The target is Stage III sporulation protein AG from Eubacteriales, or possibly one domain of it: MAVTAMPVSDNKSENSISGSSSQTAEKLQLEEKLENLLGNVEGVGQVQVVLMTEEKKEIQGFYDSGIQQVTGVLVCAQGGGDPVVVQNIQEAVMALFQVDAHKIKIMKMK

The starting design is an 82-residue minibinder: SDKAVNLLAKFLRQFLVDPKKPDKNIVKEFVKVGKKKGGEYKKAGKELERAYKEIKSDPSSEKKQRKVKIKLLLAVIKLAKQ

Predicted starting complex, target first:
Amino acid sequence: MAVTAMPVSDNKSENSISGSSSQTAEKLQLEEKLENLLGNVEGVGQVQVVLMTEEKKEIQGFYDSGIQQVTGVLVCAQGGGDPVVVQNIQEAVMALFQVDAHKIKIMKMK
Amino acid sequence: SDKAVNLLAKFLRQFLVDPKKPDKNIVKEFVKVGKKKGGEYKKAGKELERAYKEIKSDPSSEKKQRKVKIKLLLAVIKLAKQ
């Protein structure tokens, strides 16, 4: 009774597809928080960030259980026309996510 | 490939999502690695410890959260250039 009922309830609550939506929500949170962080950096102004991620190895968790791996970053910033601002954003993103420069695109907003 | 940079970056990524509950285990591990490597890594470890204590003393302070986020971002960038 308790053993059998618990596995059935647990299976229905696992949300095999909804697990992806949980990871999507975390990505959106990180994008928003990163936008706020970069927006506080001199010369950047308003900024929008899109993180490109892969889920295959994050599910297995060799390094960090449940963490998506960032494979690319797109940044749109009001200060994105200033080469110094672009370099600073690129360095921050490379260091924070351990991605190569060619995986990062930084553009001027408007 | 740099374990210290990865630990500090992980702390900052987690801190960005949940700044009220900074991960003490990452702080402990980073400080240990920093003492072993010395130099800028040791300095970054002391900075991370101070940041952790500052947040712990007033976890809801957005001003302190913002200050810590910027400090740690600069630290990650600096170590990544080592």
């Amino acid at each position: 009774m308790a053993v059998t009922a618990m596995p059935v309830s647990d299976n229905k609550s696992e949300n095999s597809i909804s697990g992806s939506s949980s990871q999507t929500a975390e990505k959106l949170q990180l994008e928003e928080k990163l936008e706020n962080l970069l927006g506080n950096v001199e010369g950047v102004g308003q900024v929008q960030v899109v993180l490109m991620t892969e889920e295959k190895k994050e599910i297995q968790g060799f390094y960090d259980s449940g963490i998506q791996q960032v494979t690319g970053v797109l940044v749109c910033a009001q200060g994105g026309g200033d080469p110094v601002v672009v370099q600073n954003i690129q360095e921050a993103v490379m260091a924070l996510f351990q991605v190569d420069a060619h995986k990062i695109k930084i553009m001027k907003m408007k | 490939s740099d374990k210290a940079v990865n630990l500090l970056a992980k702390f900052l990524r987690q801190f960005l999502v949940d700044p009220k509950k900074p991960d003490k285990n990452i702080v402990k591990e980073f400080v240990k690695v920093g003492k072993k490597k010395g130099g800028e890594y040791k300095k970054a470890g002391k900075e991370l410890e101070r940041a952790y204590k500052e947040i712990k003393s007033d976890p809801s302070s957005e001003k302190k959260q913002r200050k810590v986020k910027i400090k740690l971002l600069l630290a990650v960038i600096k170590l990544a250039k080592q």

The site is a largely helical surface, where the target's hydrophobic L30, L37, A92, A95, L96 and F97 lie alongside its polar E91 and Q98. The binder meets it with helices 1 and 4. Below, target residues are called the target's, and all others belong to the binder.

Every structure and change in binding here is predicted, not measured. Each mutant is built from and compared with the incumbent, the best design so far.

## Mutant 1

Problem: What do L12→Y in helix 1 and A80→I and K81→E in helix 4 do?

Solution: The modelled interface deteriorates sharply, and no reliable pose emerges. L12 packs against the target's L96, where tyrosine may be too bulky. K81 forms a salt bridge with the target's E91, which glutamate would likely repel.

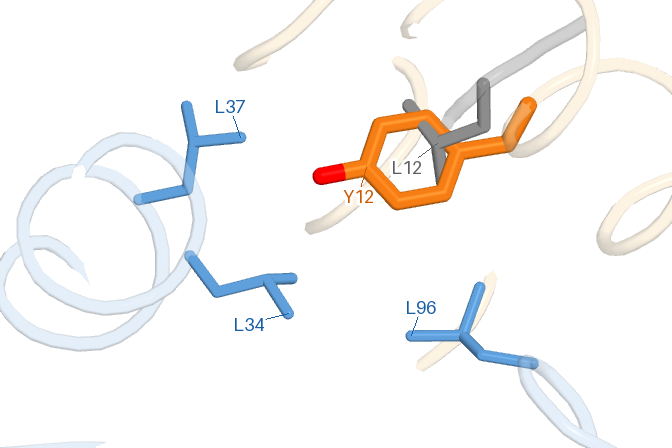
L12→Y beside the target's L34, L37 and L96, with the old side chain gray, the new orange and target residues blue. The close-ups each come from a single predicted structure, whose polar contacts are dashed; only those that persist from model to model count as bonds in the text.

## Mutant 2

Problem: How do A9→Q and K10→R in helix 1 fare?

Solution: They are expected to hurt badly, leaving the binding mode uncertain. K10 only grazes the target and keeps its charge as arginine. Suspicion falls on replacing little A9, which lies against the target's L96, with long, polar glutamine.

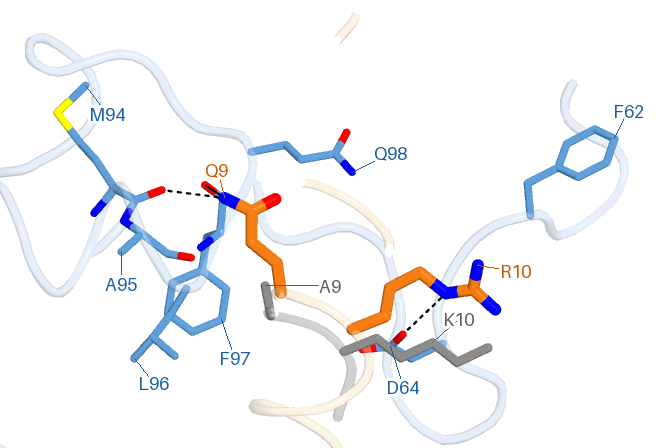
A9→Q and K10→R near the target's D64, A95 and L96.

## Mutant 3

Problem: What follows from P22→V in a loop, with R66→E, I70→T and A80→S in helix 4?

Solution: The modelled interface improves, and this mutant becomes the incumbent. I70 lay against the target's L37, whereas T70 packs against and hydrogen-bonds to the target's N40, pairing a hydroxyl with an amide. S80 meets the target's E91. Position 66 stays marginal and position 22 makes no lasting contact.

The pose also shifts. The backbones of L16 and V17 gain hydrogen bonds to the target's K33, and A9 settles on the target's A95, while N6, L73 and V76 lose packing on the target's Q98, A92 and A95, respectively. The new polar contacts plausibly help, but no mutation earns sole credit.

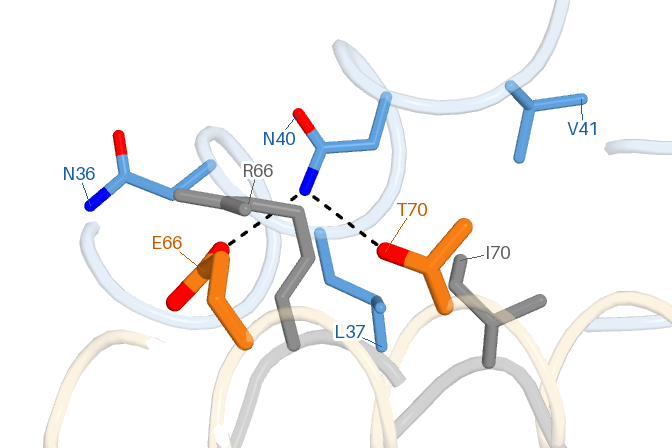
I70→T and R66→E beside the target's N36, L37, N40 and V41.

## Mutant 4

Problem: What about N6→D in helix 1 and K64→R in helix 4?

Solution: The pair is computed to be favorable and is carried forward. D6 brushes the target's Q98, where N6 no longer had a stable contact, and position 64 still has none. L16 gains packing on the target's K33. These modest differences do not clearly explain the gain.

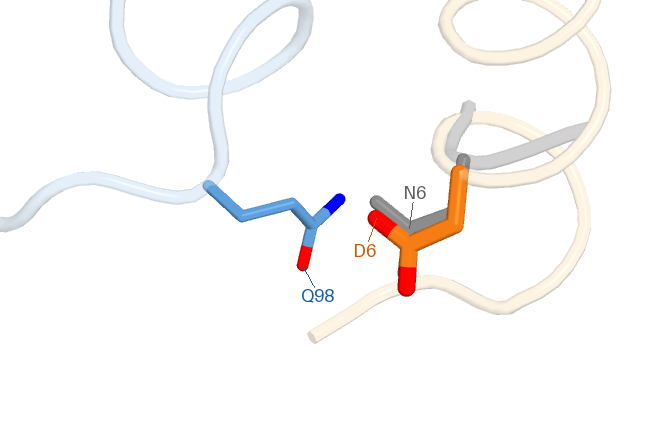
N6→D beside the target's Q98.

## Mutant 5

Problem: How do A9→V, L12→I, K69→H and T70→S compare with the incumbent?

Solution: They are computed to be highly unfavorable, with no dependable pose. A9 rests on the target's A95, and L12 on its L37 and L96. Valine and isoleucine branch near the backbone, which may spoil that fit. Serine keeps T70's hydroxyl but drops a methyl near the target's N40.

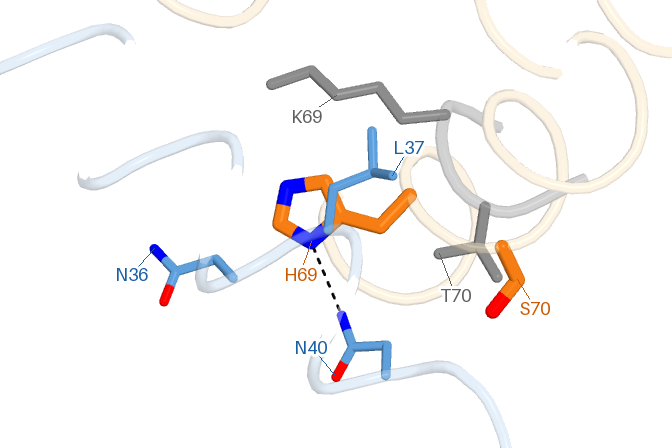
T70→S and K69→H near the target's N36, L37 and N40.

## Mutant 6

Problem: What happens with K69→Q, L73→I and V76→F, all in helix 4?

Solution: The modelled interface deteriorates severely, and the binder's placement becomes unclear. L73 fits against the target's L37 and L38, and isoleucine's different shape may not. Phenylalanine could also crowd the target's A95, which V76 only skims.

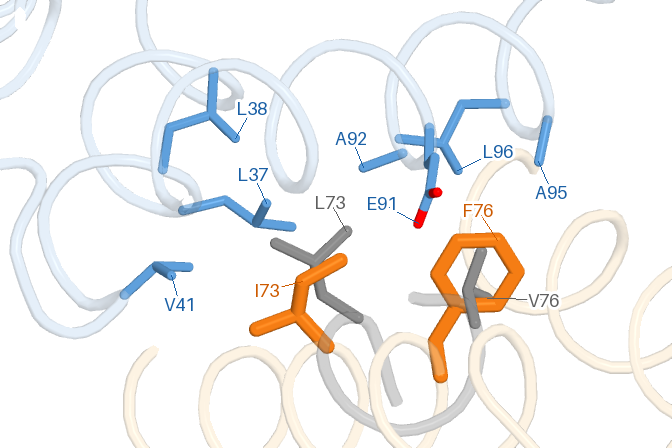
L73→I and V76→F near the target's L37, L38 and A95.

## Mutant 7

Problem: Do A9→R and L74→Q help or hurt?

Solution: They are expected to hurt greatly, and no convincing complex forms. A9 packs on the target's A95 and L74 on its V41. Both nonpolar contacts receive polar side chains, which are probably costly to bury.

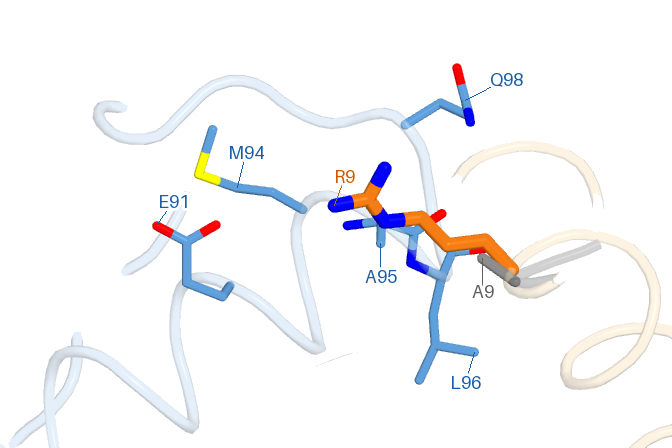
A9→R overlaid on the earlier pose, near the target's A95 and L96.

## Mutant 8

Problem: How does helix 4 respond to E66→K, L73→I and K81→M?

Solution: The result is computed to be strongly unfavorable, without a trustworthy pose. K81 now packs on the target's Q87 and hydrogen-bonds to its N88, a bond methionine's side chain cannot donate. L73→I recurs from mutant 6, again alongside other suspects.

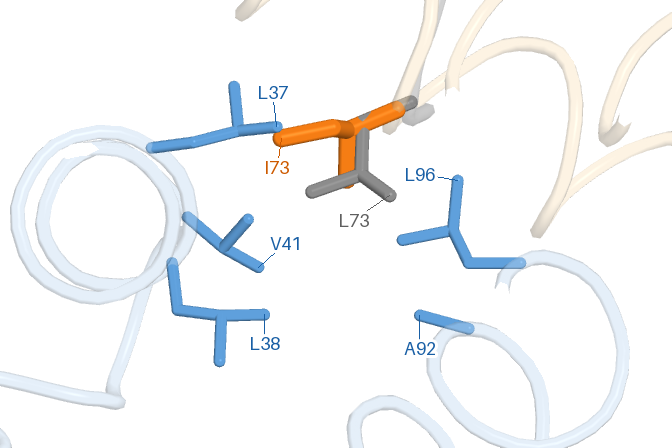
L73→I overlaid on the earlier pose, near the target's L37 and L38.

## Mutant 9

Problem: What is the effect of R13→F, L74→F and K81→R?

Solution: The modelled interface deteriorates drastically, with no settled pose. R13 lies along the target's L96 and F97, and L74 against its V41. Rigid rings may fit poorly in place of these aliphatic chains. Arginine preserves the charge at 81 but changes the hydrogen-bonding geometry.

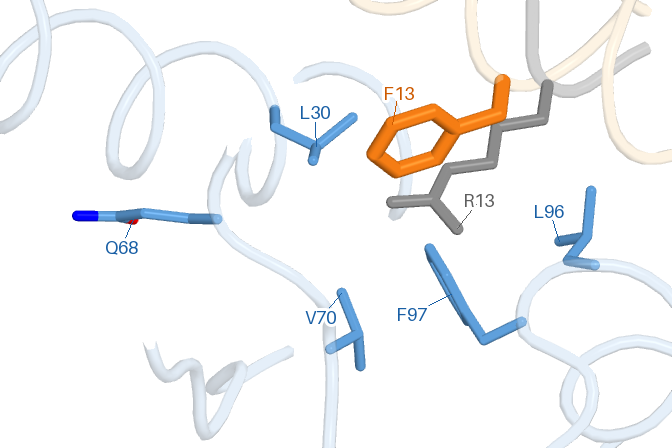
R13→F near the target's L30, L96 and F97.

## Mutant 10

Problem: What comes of D6→S and L16→Y in helix 1?

Solution: A large deterioration is computed, leaving the pose in doubt. D6 is peripheral, so L16 is the likelier cause. It packs on the target's K33 and L37, and tyrosine could displace both that packing and the backbone hydrogen bond to K33.

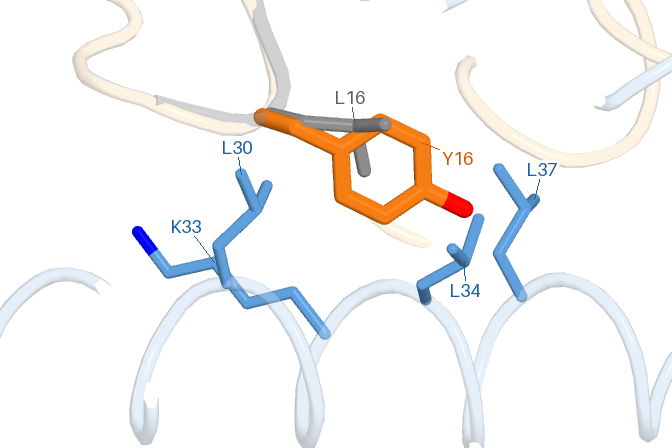
L16→Y overlaid on the earlier pose, near the target's K33 and L37.

## Mutant 11

Problem: Do V17→I in helix 1 and S61→D in a loop matter?

Solution: The modelled interface is essentially unchanged, and the incumbent stays. Position 17 keeps its hydrogen bond to the target's K33 through the backbone, which isoleucine shares with valine. Neither residue at 61 engages the target consistently.

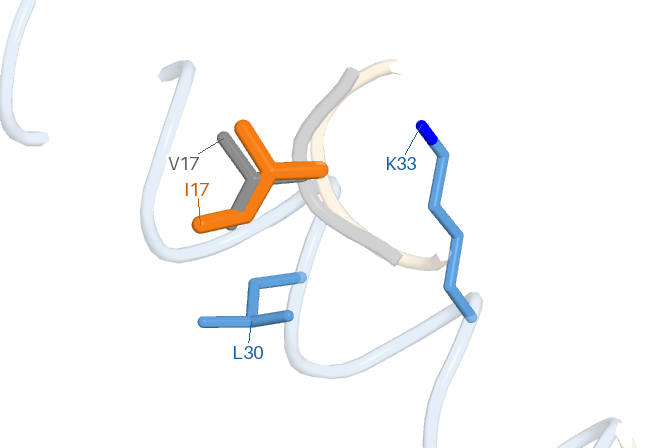
V17→I beside the target's L30 and K33.

## Mutant 12

Problem: How does helix 1 take L12→W, R13→M and L16→F?

Solution: The set is expected to hurt severely, and no credible pose results. Both leucines pack on the target's L37, where aromatic rings may be too large. Methionine also removes the charge at 13. Greater hydrophobicity does not ensure a better fit.

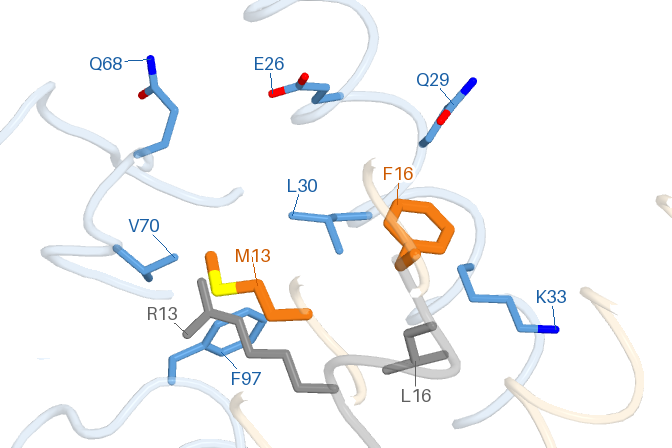
L16→F and R13→M near the target's L30, K33 and F97.

## Mutant 13

Problem: What do R13→M, L73→F and L74→S produce together?

Solution: They are computed to be very unfavorable, with the docking unresolved. Phenylalanine may overfill L73's place by the target's L37 and L38, while serine is probably too small and polar to cover the target's V41. R13→M may contribute too.

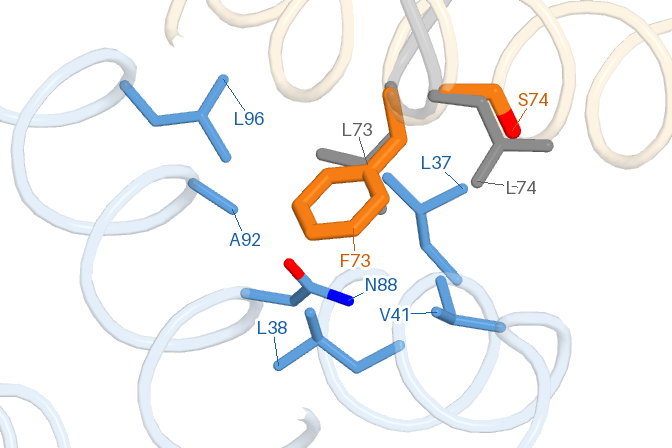
L73→F and L74→S overlaid on the earlier pose, near the target's L37, L38 and V41.

## Mutant 14

Problem: Where do A9→F, R13→Q, L16→Y and E66→K lead?

Solution: The modelled interface deteriorates steeply and lacks a reliable arrangement. Rings at 9 and 16 may crowd the target's A95 and L37, and glutamine shortens and neutralizes the side chain beside the target's F97. Their effects cannot be separated.

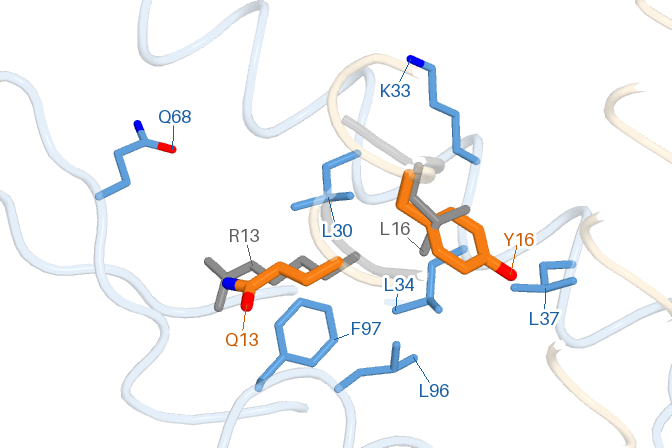
L16→Y and R13→Q overlaid on the earlier pose, near the target's K33, L37 and F97.

## Mutant 15

Problem: How do V5→I, D6→N, V17→I and S60→N fare?

Solution: They are expected to hurt. Positions 5 and 6 still only graze the target's A95 and Q98, position 17 retains its backbone bond, and 60 remains uninvolved. The contacts offer no explanation, though undoing N6→D from mutant 4 may matter.

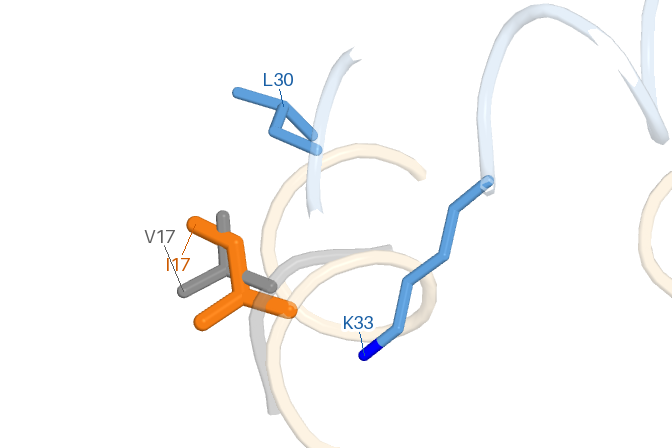
V17→I near the target's L30 and K33.

## Mutant 16

Problem: What do R13→K, F15→Y and V17→I in helix 1 bring?

Solution: They are expected to help, and this mutant takes over as incumbent. K13 keeps a long, positive side chain on the target's F97 but lets go of its L96. I17 only brushes the target's L30 and K33, losing the backbone bond, and L16 stops packing on that K33. Position 15 has no stable contact either way. The contacts leave this gain unexplained.

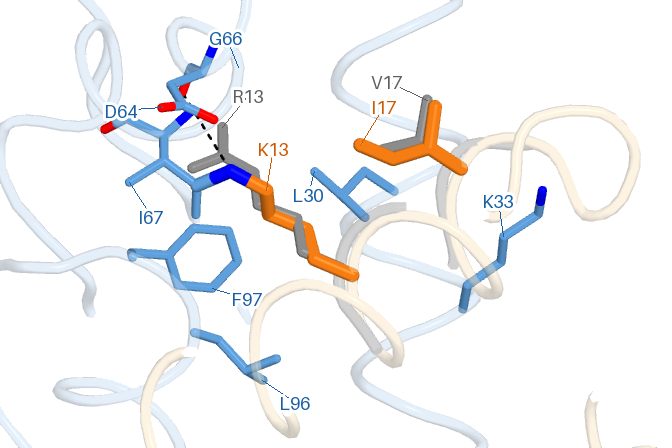
R13→K and V17→I near the target's L30, K33, L96 and F97.

## Mutant 17

Problem: What results from K10→F and L74→I?

Solution: The pair is computed to be unfavorable. I74 loses leucine's packing on the target's V41, although L73 gains contact with the target's L38. Neither residue at 10 holds a contact. Leucine's shape seems to matter at 74, though the mutation is not tested alone.

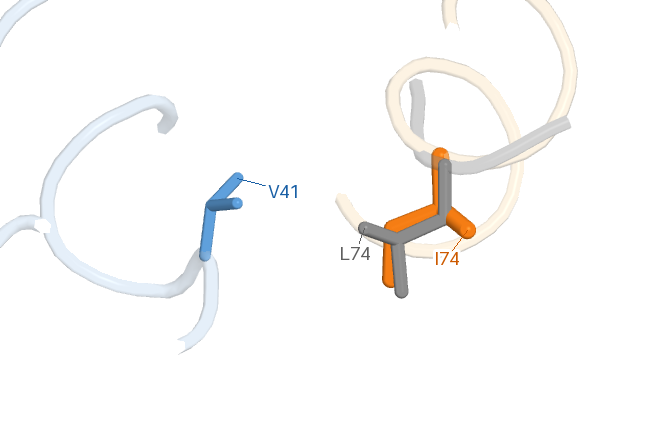
L74→I beside the target's V41.

## Mutant 18

Problem: How do L16→M, E66→H, I77→N and K81→L compare?

Solution: The modelled interface deteriorates greatly, with no assured pose. Asparagine makes I77's packing against the target's N88 and A92 polar, while leucine cannot supply K81's hydrogen bond to that N88. Methionine may also fit the target's L37 less well than L16 does.

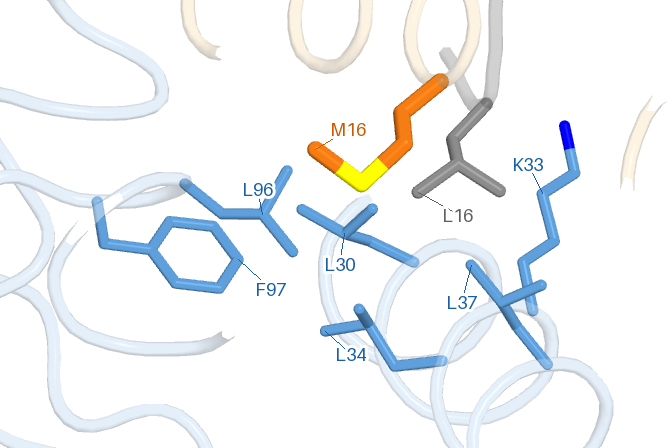
L16→M overlaid on the earlier pose, near the target's K33 and L37.

## Mutant 19

Problem: What happens with L12→Y and I17→K in helix 1?

Solution: They are expected to hurt badly, and the pose is undetermined. Tyrosine again replaces the leucine packed against the target's L37 and L96. Lysine at 17 might also repel the target's nearby K33.

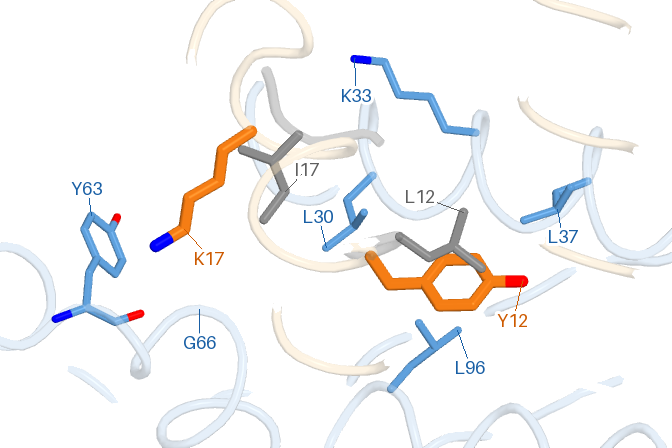
L12→Y and I17→K overlaid on the earlier pose, near the target's K33, L37 and L96.

## What the target wants

The best design is mutant 16, which also carries the mutations of mutants 3 and 4. Its predicted interface is confident and far better than the starting one.

Its sequence is: SDKAVDLLAKFLKQYLIDPKKVDKNIVKEFVKVGKKKGGEYKKAGKELERAYKEIKSDPSSEKRQEKVKTKLLLAVIKLSKQ

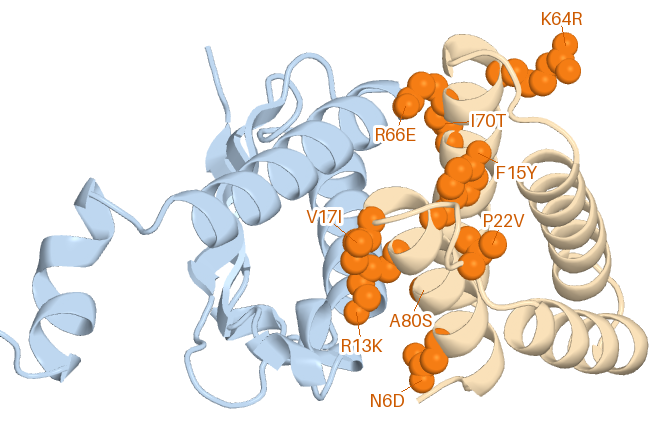
The final complex, with the target pale blue, the binder pale orange and side chains that differ from the start as orange spheres.

The predictions favor a closely fitted aliphatic core. Small A9 rests on the target's A95 and L96. L12, L16 and L73 gather around the target's L37, L74 covers its V41, and I77 meets its N88 and A92.

Around that core they favor polar partners: T70 for the target's N40, S80 by its E91, K81 for its Q87 and N88, and the L16 backbone for its K33. At 13, a long, positive side chain appears to suit the target's F97.

The predictions discourage enlarging A9, removing the charge at 13, replacing K81, or exchanging the core leucines for aromatic, polar or even isoleucine side chains. Because every mutant combines mutations, these preferences are inferred from recurring patterns.